Q: What surface does the binder cover on this target, a putative bacterial pre-16S rRNA nuclease?

A: Mostly a helical face, greasy in the middle and charged at the edges, plus a neighboring loop and strand. The structures and binding outcomes we discuss all come from computation, not from measurement.

Q: Here is the target: MRAMGFDVGTKTVGVAVSDGLGWTAQGVETIKIDEEAGEFGIGRIRELVAEYGVTSFVVGYPKNMNNTVGPRAEASERFADLLRDEFSLPVELYDERLTTMAAEKMLISADVSRKKRKSVIDKMAAVMILQGWLDRKNG

And the starting binder, an 80-residue miniprotein: QSEEQLEKFIEIIIERIKRFKGYKSPEVKELIKLLQSKDENYKEKKEKVKKVAEKYPDNDELFIIFIMLAMKLAKIIKKQ

This is the structural model for those sequences.
Amino acid sequence: MRAMGFDVGTKTVGVAVSDGLGWTAQGVETIKIDEEAGEFGIGRIRELVAEYGVTSFVVGYPKNMNNTVGPRAEASERFADLLRDEFSLPVELYDERLTTMAAEKMLISADVSRKKRKSVIDKMAAVMILQGWLDRKNG
Amino acid sequence: QSEEQLEKFIEIIIERIKRFKGYKSPEVKELIKLLQSKDENYKEKKEKVKKVAEKYPDNDELFIIFIMLAMKLAKIIKKQ
Repeated sequence: MRAMGFDVGTKTVGVAVSDGLGWTAQGVETIKIDEEAGEFGIGRIRELVAEYGVTSFVVGYPKNMNNTVGPRAEASERFADLLRDEFSLPVELYDERLTTMAAEKMLISADVSRKKRKSVIDKMAAVMILQGWLDRKNG
Repeated sequence: QSEEQLEKFIEIIIERIKRFKGYKSPEVKELIKLLQSKDENYKEKKEKVKKVAEKYPDNDELFIIFIMLAMKLAKIIKKQ
């Protein structure tokens, strides 16, 4: 019984899965997609859902810092709808703004350079989304 | 949040750390021993995690695991 988390971009979708008990998130894959062509890697996602035994989805929700919904948040909403249609599994949008801010603060405190911070945050986006959701659910 | 939640998180994280080639280094072993203690000195644990993470900047998977752990500990400290 696992949850799967997503960081939805225009050219990639970052994928993370939880452990079987729902305590930790782990990155699995970055799927190449083409948002303009309407290609979101559903075939690959279906393979991963079957492989890990996924029962629910979490999609990052990148609202603007002023709490309004912009184009990227709207794209995430559409991706969530696509998942609902394709899998008939529960899907939750998760506001990722605080997890990204917390990661940046932690990396600064560990003396990580600005360039490395950006690279690390980009690589951990899906993991941070799913881990934040797990922490809220378990706490 | 709770001690149970943190203990389960740490247990799983330690098993993930043990899968990496560098896990047998003295500093990682010392960190694991510290994390496994029942002492509630979460600030000390967090600072040790950050210190060890700084020694593995080029192993992205392991580095991210350490950062996730430090962030979890920071969250616990904030709630105290």

How do they meet?

A: The binder's fourth helix lies across target Met106, Leu107 and Met124. Its first helix covers target Trp23 through Gln26, and its third reaches target Ser109. Each design makes swaps in the working design, the best binder so far, and replaces it only by coming out ahead in the prediction.

Q: What happens with Lys50→Glu and Ile67→Leu?

A: Predicted affinity falls. In the third helix, Glu50 loses lysine's hydrogen bond to target Ser109 and most of its contact with Met106. In the fourth, Leu67 keeps isoleucine's hydrophobic partners, though a change of shape could also matter.

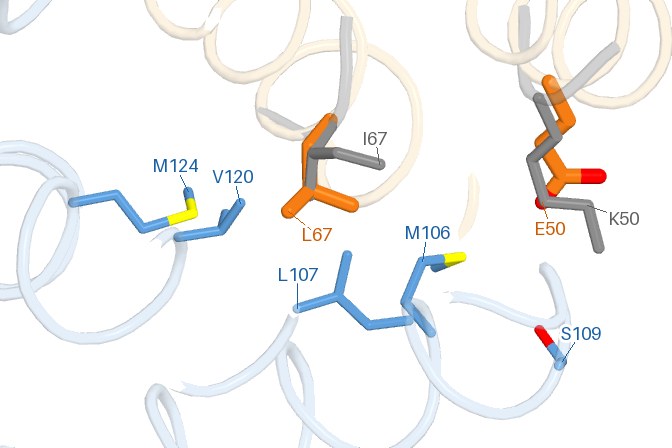
Ile67→Leu and Lys50→Glu near target Met106, Leu107, Ser109 and Met124, with old side chains gray, new ones orange and target residues blue. Throughout, dashed lines are the polar contacts of just the one model drawn; the description keeps to bonds found in a majority of the models.

Q: And Lys8→Ile with Arg16→Ser, in the first helix?

A: Computed binding goes down sharply. Ile8 adds target Asp19 and Leu21 to its Trp23 contact, but Ser16 gives up arginine's hydrogen bond to the target's Ala25 backbone and its contact with Gln26. Serine is probably too short to reach that strand.

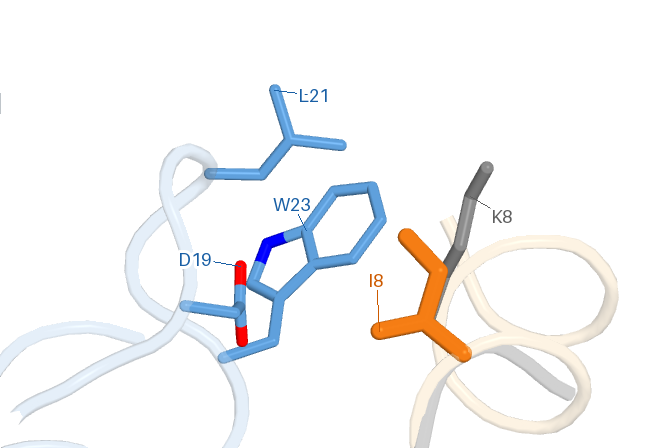
Lys8→Ile beside target Asp19, Leu21 and Trp23, with the old binder laid onto the new pose.

Q: What about Lys46→Met with Lys50→Glu?

A: That scores far below the working design. Position 46, in the third helix, only grazes target Met106 with either side chain. Glu50 rests against Met106 here, yet again lacks the bond to target Ser109, a plausible part of the cost.

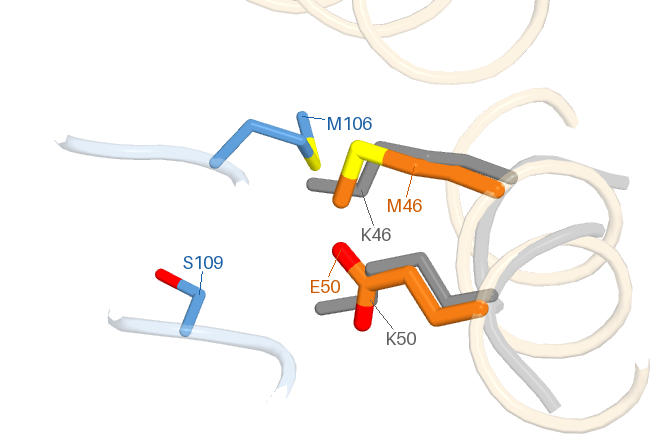
Lys50→Glu and Lys46→Met near target Met106 and Ser109.

Q: Lys8→Leu with Met71→Phe?

A: The pair is predicted to diminish binding greatly. Leu8 still meets target Trp23. In the fourth helix, Phe71 keeps target Ala102 and Met106 but loses Ala103, and binder Lys50 lets go of target Met106 and Ser109. A rigid ring may fit less well than flexible methionine.

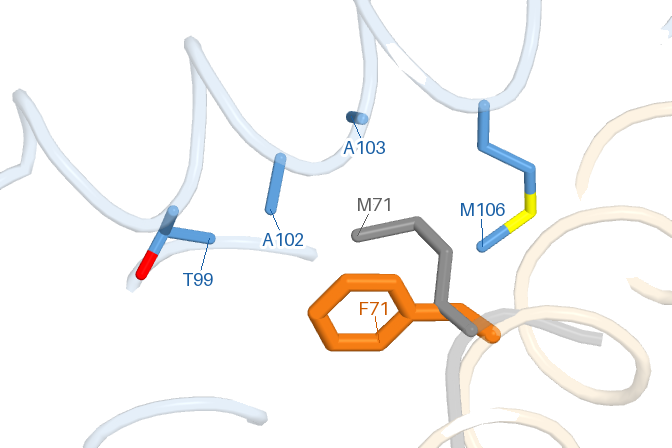
Met71→Phe among target Thr99, Ala102, Ala103 and Met106.

Q: Suppose Lys8→Leu comes with Gln1→Glu.

A: It comes out behind in the prediction. Leu8 stays against target Trp23. At the binder's tip, glutamine only brushed target Gly139, whereas Glu1 sits near Asp135, where like charges may repel. Binder Gln5 also loses target Asn138.

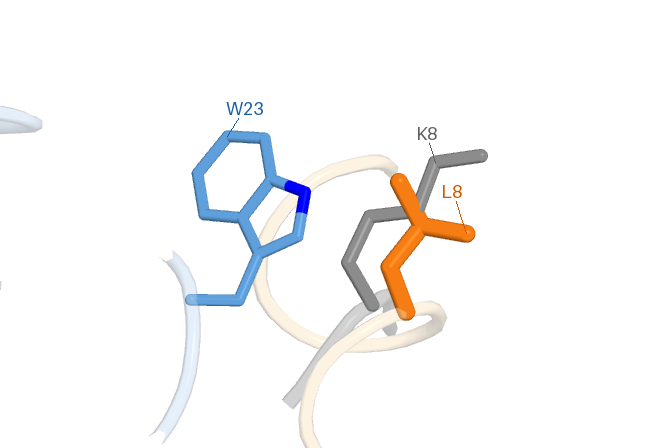
Lys8→Leu next to target Trp23.

Q: And Lys8→Leu with Lys75→Gly?

A: Computed binding goes down. Leu8 again retains target Trp23, while Gly75 removes a salt bridge to target Asp135 and may loosen the fourth helix. Leu8 never appears alone, so its share is unclear.

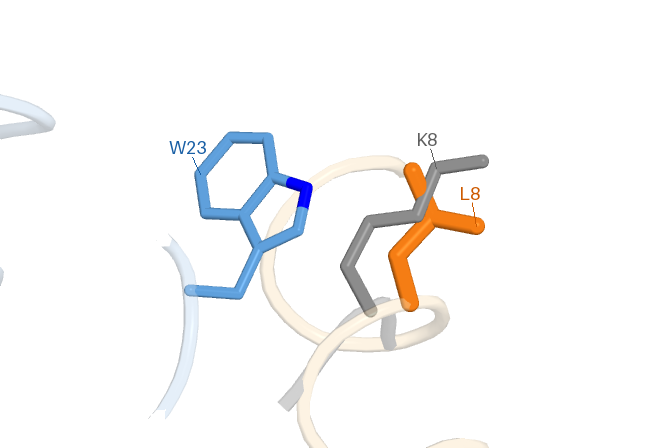
Lys8→Leu alongside target Trp23.

Q: How does Gln1→Glu do with Ile67→Leu?

A: Predicted affinity falls. Glu1 again brings negative charge close to target Asp135. Leu67 still touches target Met106, Leu107 and Met124, but binder Lys50 slips off Met106. Either swap could be responsible.

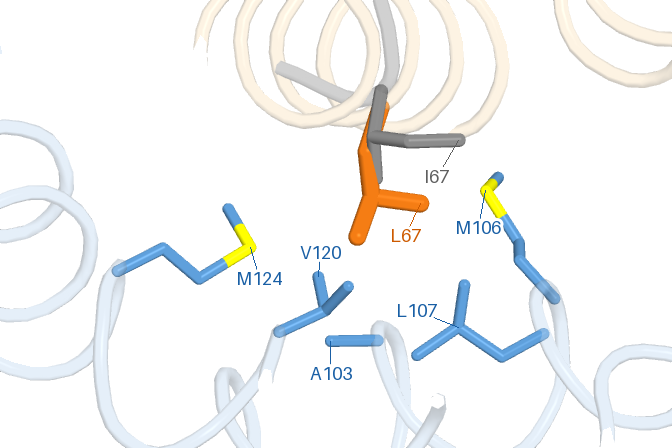
Ile67→Leu among target Ala103, Met106, Leu107, Val120 and Met124.

Q: What do Lys50→Asn and Ala74→Tyr give?

A: A design that scores below the working one. Tyr74, in the fourth helix, leans on target Met106, which alanine hardly reached. The short Asn50, however, loses most of its Met106 contact and the bond to target Ser109, which may outweigh that gain.

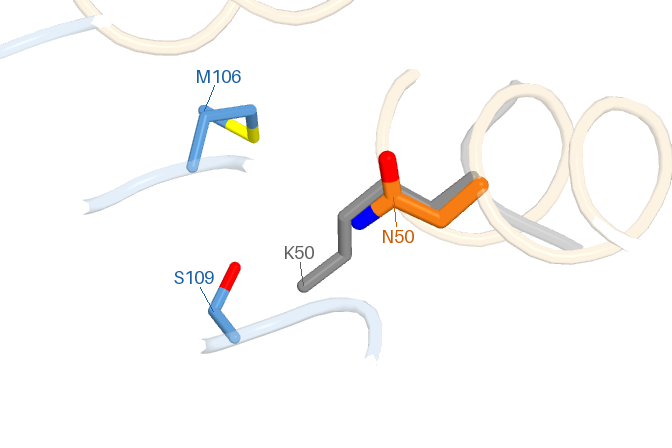
Lys50→Asn near target Met106 and Ser109.

Q: Phe9→Tyr with Phe63→Leu?

A: Predicted affinity is about level, so neither is kept. Tyr9 retains target Thr24 and Gln131. The smaller Leu63, in the fourth helix, keeps target Val112 but loses Leu107 and Val120. New contacts from binder Met68 to target Met124 and Met128 may compensate.

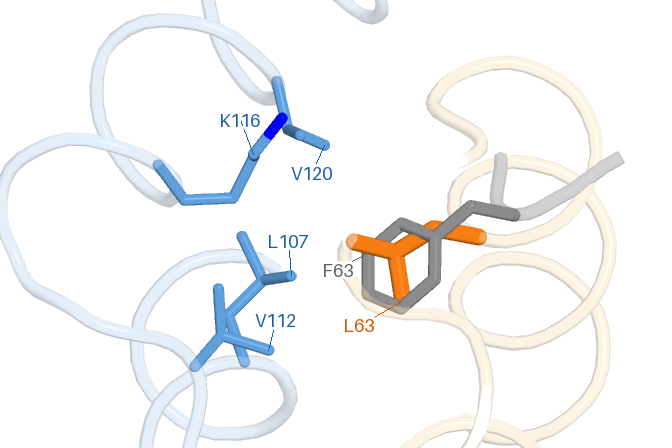
Phe63→Leu near target Leu107, Val112, Lys116 and Val120.

Q: What about Met71→Leu and Lys75→His?

A: They are predicted to diminish binding. Leu71 preserves methionine's contacts with target Ala102, Ala103 and Met106. The visible loss is the salt bridge to target Asp135, which the shorter, mostly uncharged His75 does not replace.

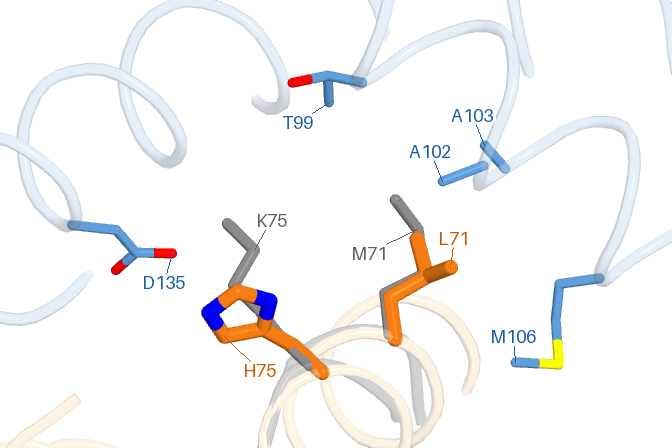
Met71→Leu and Lys75→His with target Ala102, Ala103, Met106 and Asp135.

Q: And Ile67→Tyr with Ala70→Asp?

A: Predicted affinity falls steeply. Tyr67 hydrogen-bonds to the target's Thr99 backbone and meets Ala102 and Ala103, but abandons Leu107 and Met124. Asp70 puts a charge against greasy target Met106, where alanine sat, and binder Lys50 loses its hold. Both swaps plausibly disturb the hydrophobic center.

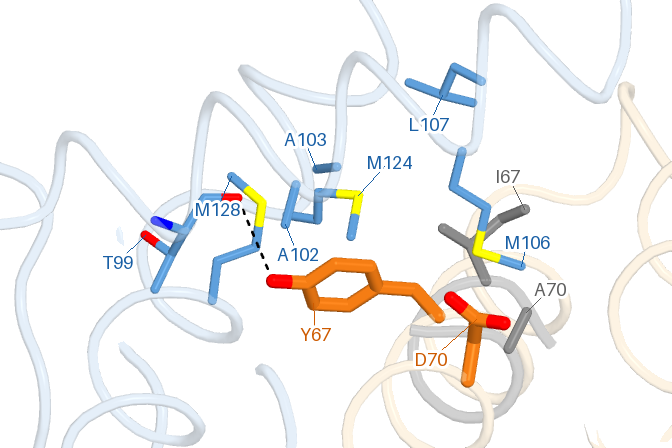
Ile67→Tyr and Ala70→Asp near target Thr99, Met106, Leu107 and Met124.

Q: How about Lys46→Gly with Met71→Leu?

A: This design comes out behind in the prediction. Gly46 loses only a faint touch on target Met106, Leu71 keeps methionine's partners, and binder Phe63 leaves target Val112. The contacts explain little, though glycine may weaken the helix.

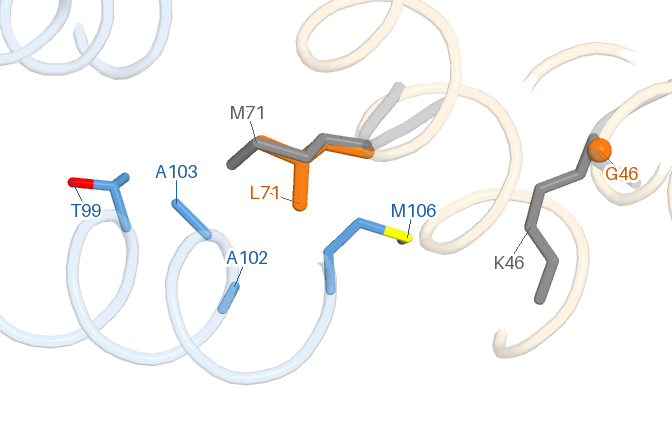
Met71→Leu and Lys46→Gly near target Ala102, Ala103 and Met106.

Q: Lys46→Leu with Lys50→His?

A: Computed binding goes down a long way. Leu46 has no lasting target contact, and His50 trades target Met106 and Ser109 for Ala110. Binder Lys75 also loses its salt bridge to target Asp135, suggesting that the disturbance spreads.

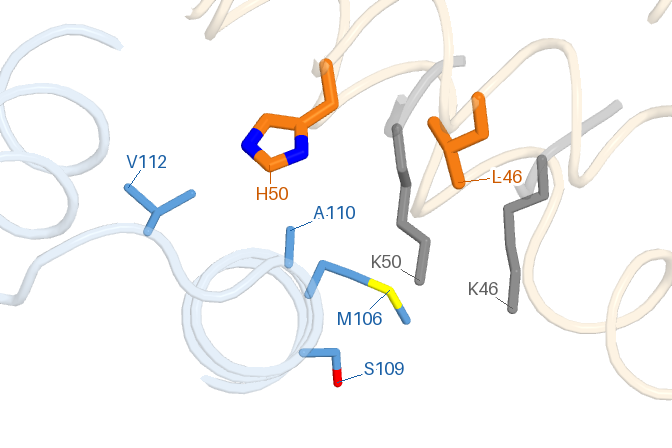
Lys50→His and Lys46→Leu near target Met106, Ser109 and Ala110.

Q: What follows from Arg16→Ser and Met71→Trp?

A: The design scores far below the working one. The prediction cannot place the binder reliably, so the new contacts are unknown. Losing arginine's bond to target Ala25 and crowding Ala102 and Ala103 with tryptophan are both possible causes.

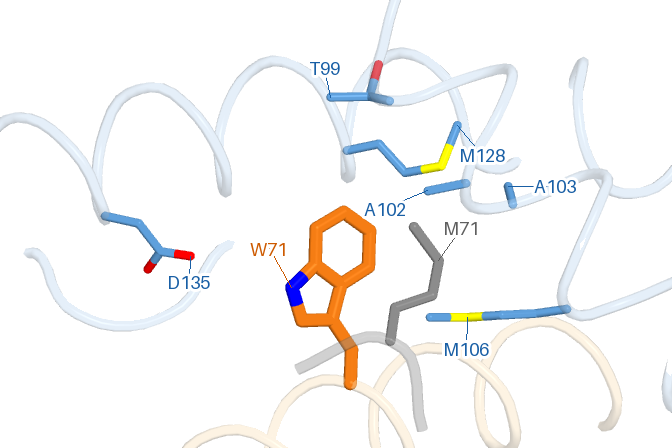
Met71→Trp with target Thr99, Ala102, Ala103 and Met106.

Q: And Ile13→Met with Pro57→Glu?

A: Predicted affinity rises, and this becomes the working design. Met13, in the first helix, just reaches target Thr24, where isoleucine had no stable contact. Glu57, in the loop before the fourth helix, keeps proline's backbone hydrogen bond to target Lys116. Such small contact changes leave the gain largely unexplained.

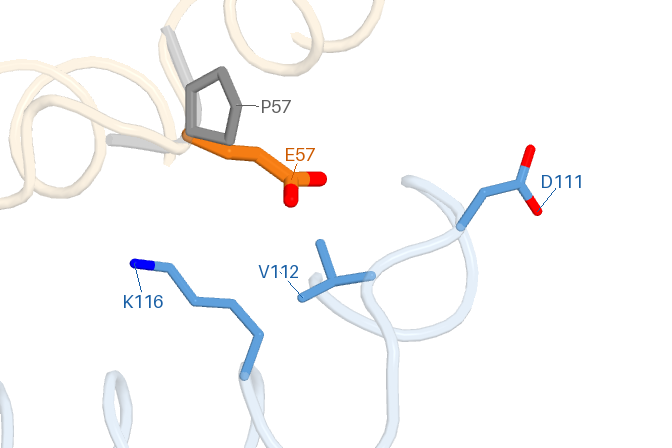
Pro57→Glu near target Asp111, Val112 and Lys116.

Q: On that background, what about Met68→Thr and Lys79→Tyr?

A: Computed binding goes down. Met68 lay against target Val127 and Gln131, whereas the shorter threonine only skims Met124 and Val127, probably leaving a gap. Near the binder's end, Tyr79 loses lysine's slight contact with target Gly139.

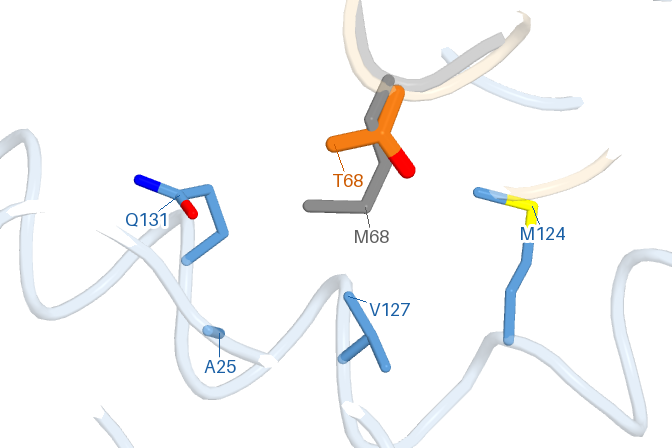
Met68→Thr near target Met124, Val127 and Gln131.

Q: Gln5→Asn with Glu54→Leu?

A: The pair is predicted to boost binding, and both enter the working design. Asn5 keeps glutamine's contacts with target Trp23 and Asn138, including a hydrogen bond to the latter's backbone. In the third helix, Glu54 sat near the like-charged target Asp111, while Leu54 nestles against Ala110, Asp111 and Val112. Binder Lys50 adds a bond to the target's Ser109 backbone. Trading repulsion for packing is the likelier cause, although neither swap appears alone.

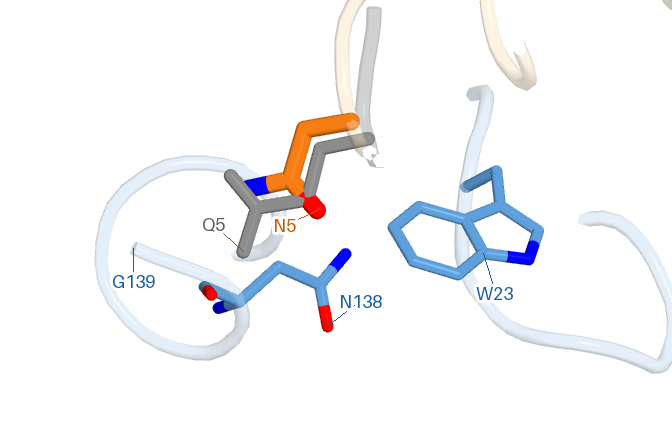
Gln5→Asn beside target Trp23, Asn138 and Gly139.

Q: What about Glu57→Lys with Lys72→Gln?

A: Computed binding holds roughly steady, and the working design stays. Lys57 keeps the bond to target Lys116, as expected of one made through the backbone. Gln72, in the fourth helix, replaces a salt bridge to target Asp135 with a hydrogen bond, which may be enough.

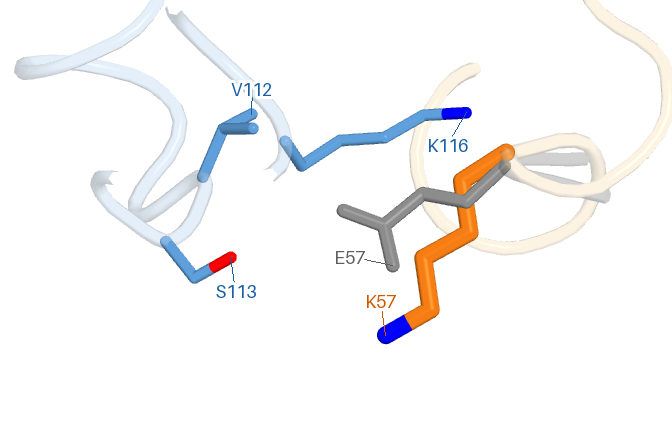
Glu57→Lys near target Val112, Ser113 and Lys116.

Q: And Ile12→Ser with Asn41→Pro?

A: It scores about the same as the working design and is not adopted. Ser12 loses isoleucine's contact with target Trp23 but hydrogen-bonds to Asp19 and Thr24, possibly an even exchange. Loop position 41 stays clear of the target either way.

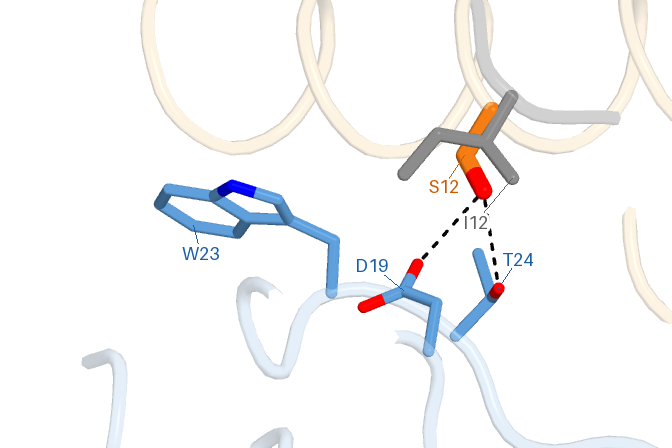
Ile12→Ser beside target Asp19, Trp23 and Thr24.

Q: Which design is best overall?

A: The one carrying Gln5→Asn, Ile13→Met, Glu54→Leu and Pro57→Glu. It scores far above the start, with a confidently predicted interface.

Its sequence is: QSEENLEKFIEIMIERIKRFKGYKSPEVKELIKLLQSKDENYKEKKEKVKKVALKYEDNDELFIIFIMLAMKLAKIIKKQ

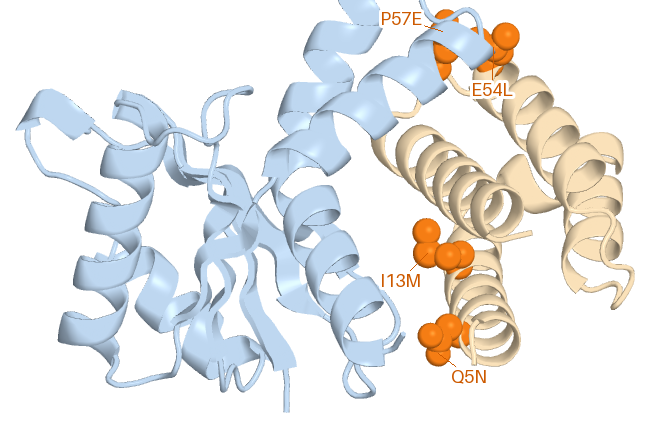
The final complex, with the target pale blue, the binder pale orange and side chains that differ from the start as orange spheres.

Q: So what does this target want from a binder?

A: With the caution that every swap came in a pair, the predictions favor a hydrophobic fourth helix. Binder Phe63, Ile64, Ile67, Met68, Ala70 and Met71 cover the target's patch around Met106, Leu107, Met124 and Val127, and Leu54 extends that cover to Ala110 and Val112.

Around it, they favor long, positive binder side chains: Arg16 for the target's Ala25 backbone, Lys50 for Ser109 and Lys75 for Asp135. Binder Asp60 pairs with target Lys116 and Lys123 but is never varied. Binder positions 9, 12, 57, 63 and 72 appear to allow some latitude.

The predictions argue against aromatic rings at binder positions 67 and 71, a charge at 70, shorter side chains at 16, 50, 68 and 75, and acidic residues facing target Asp111 or Asp135.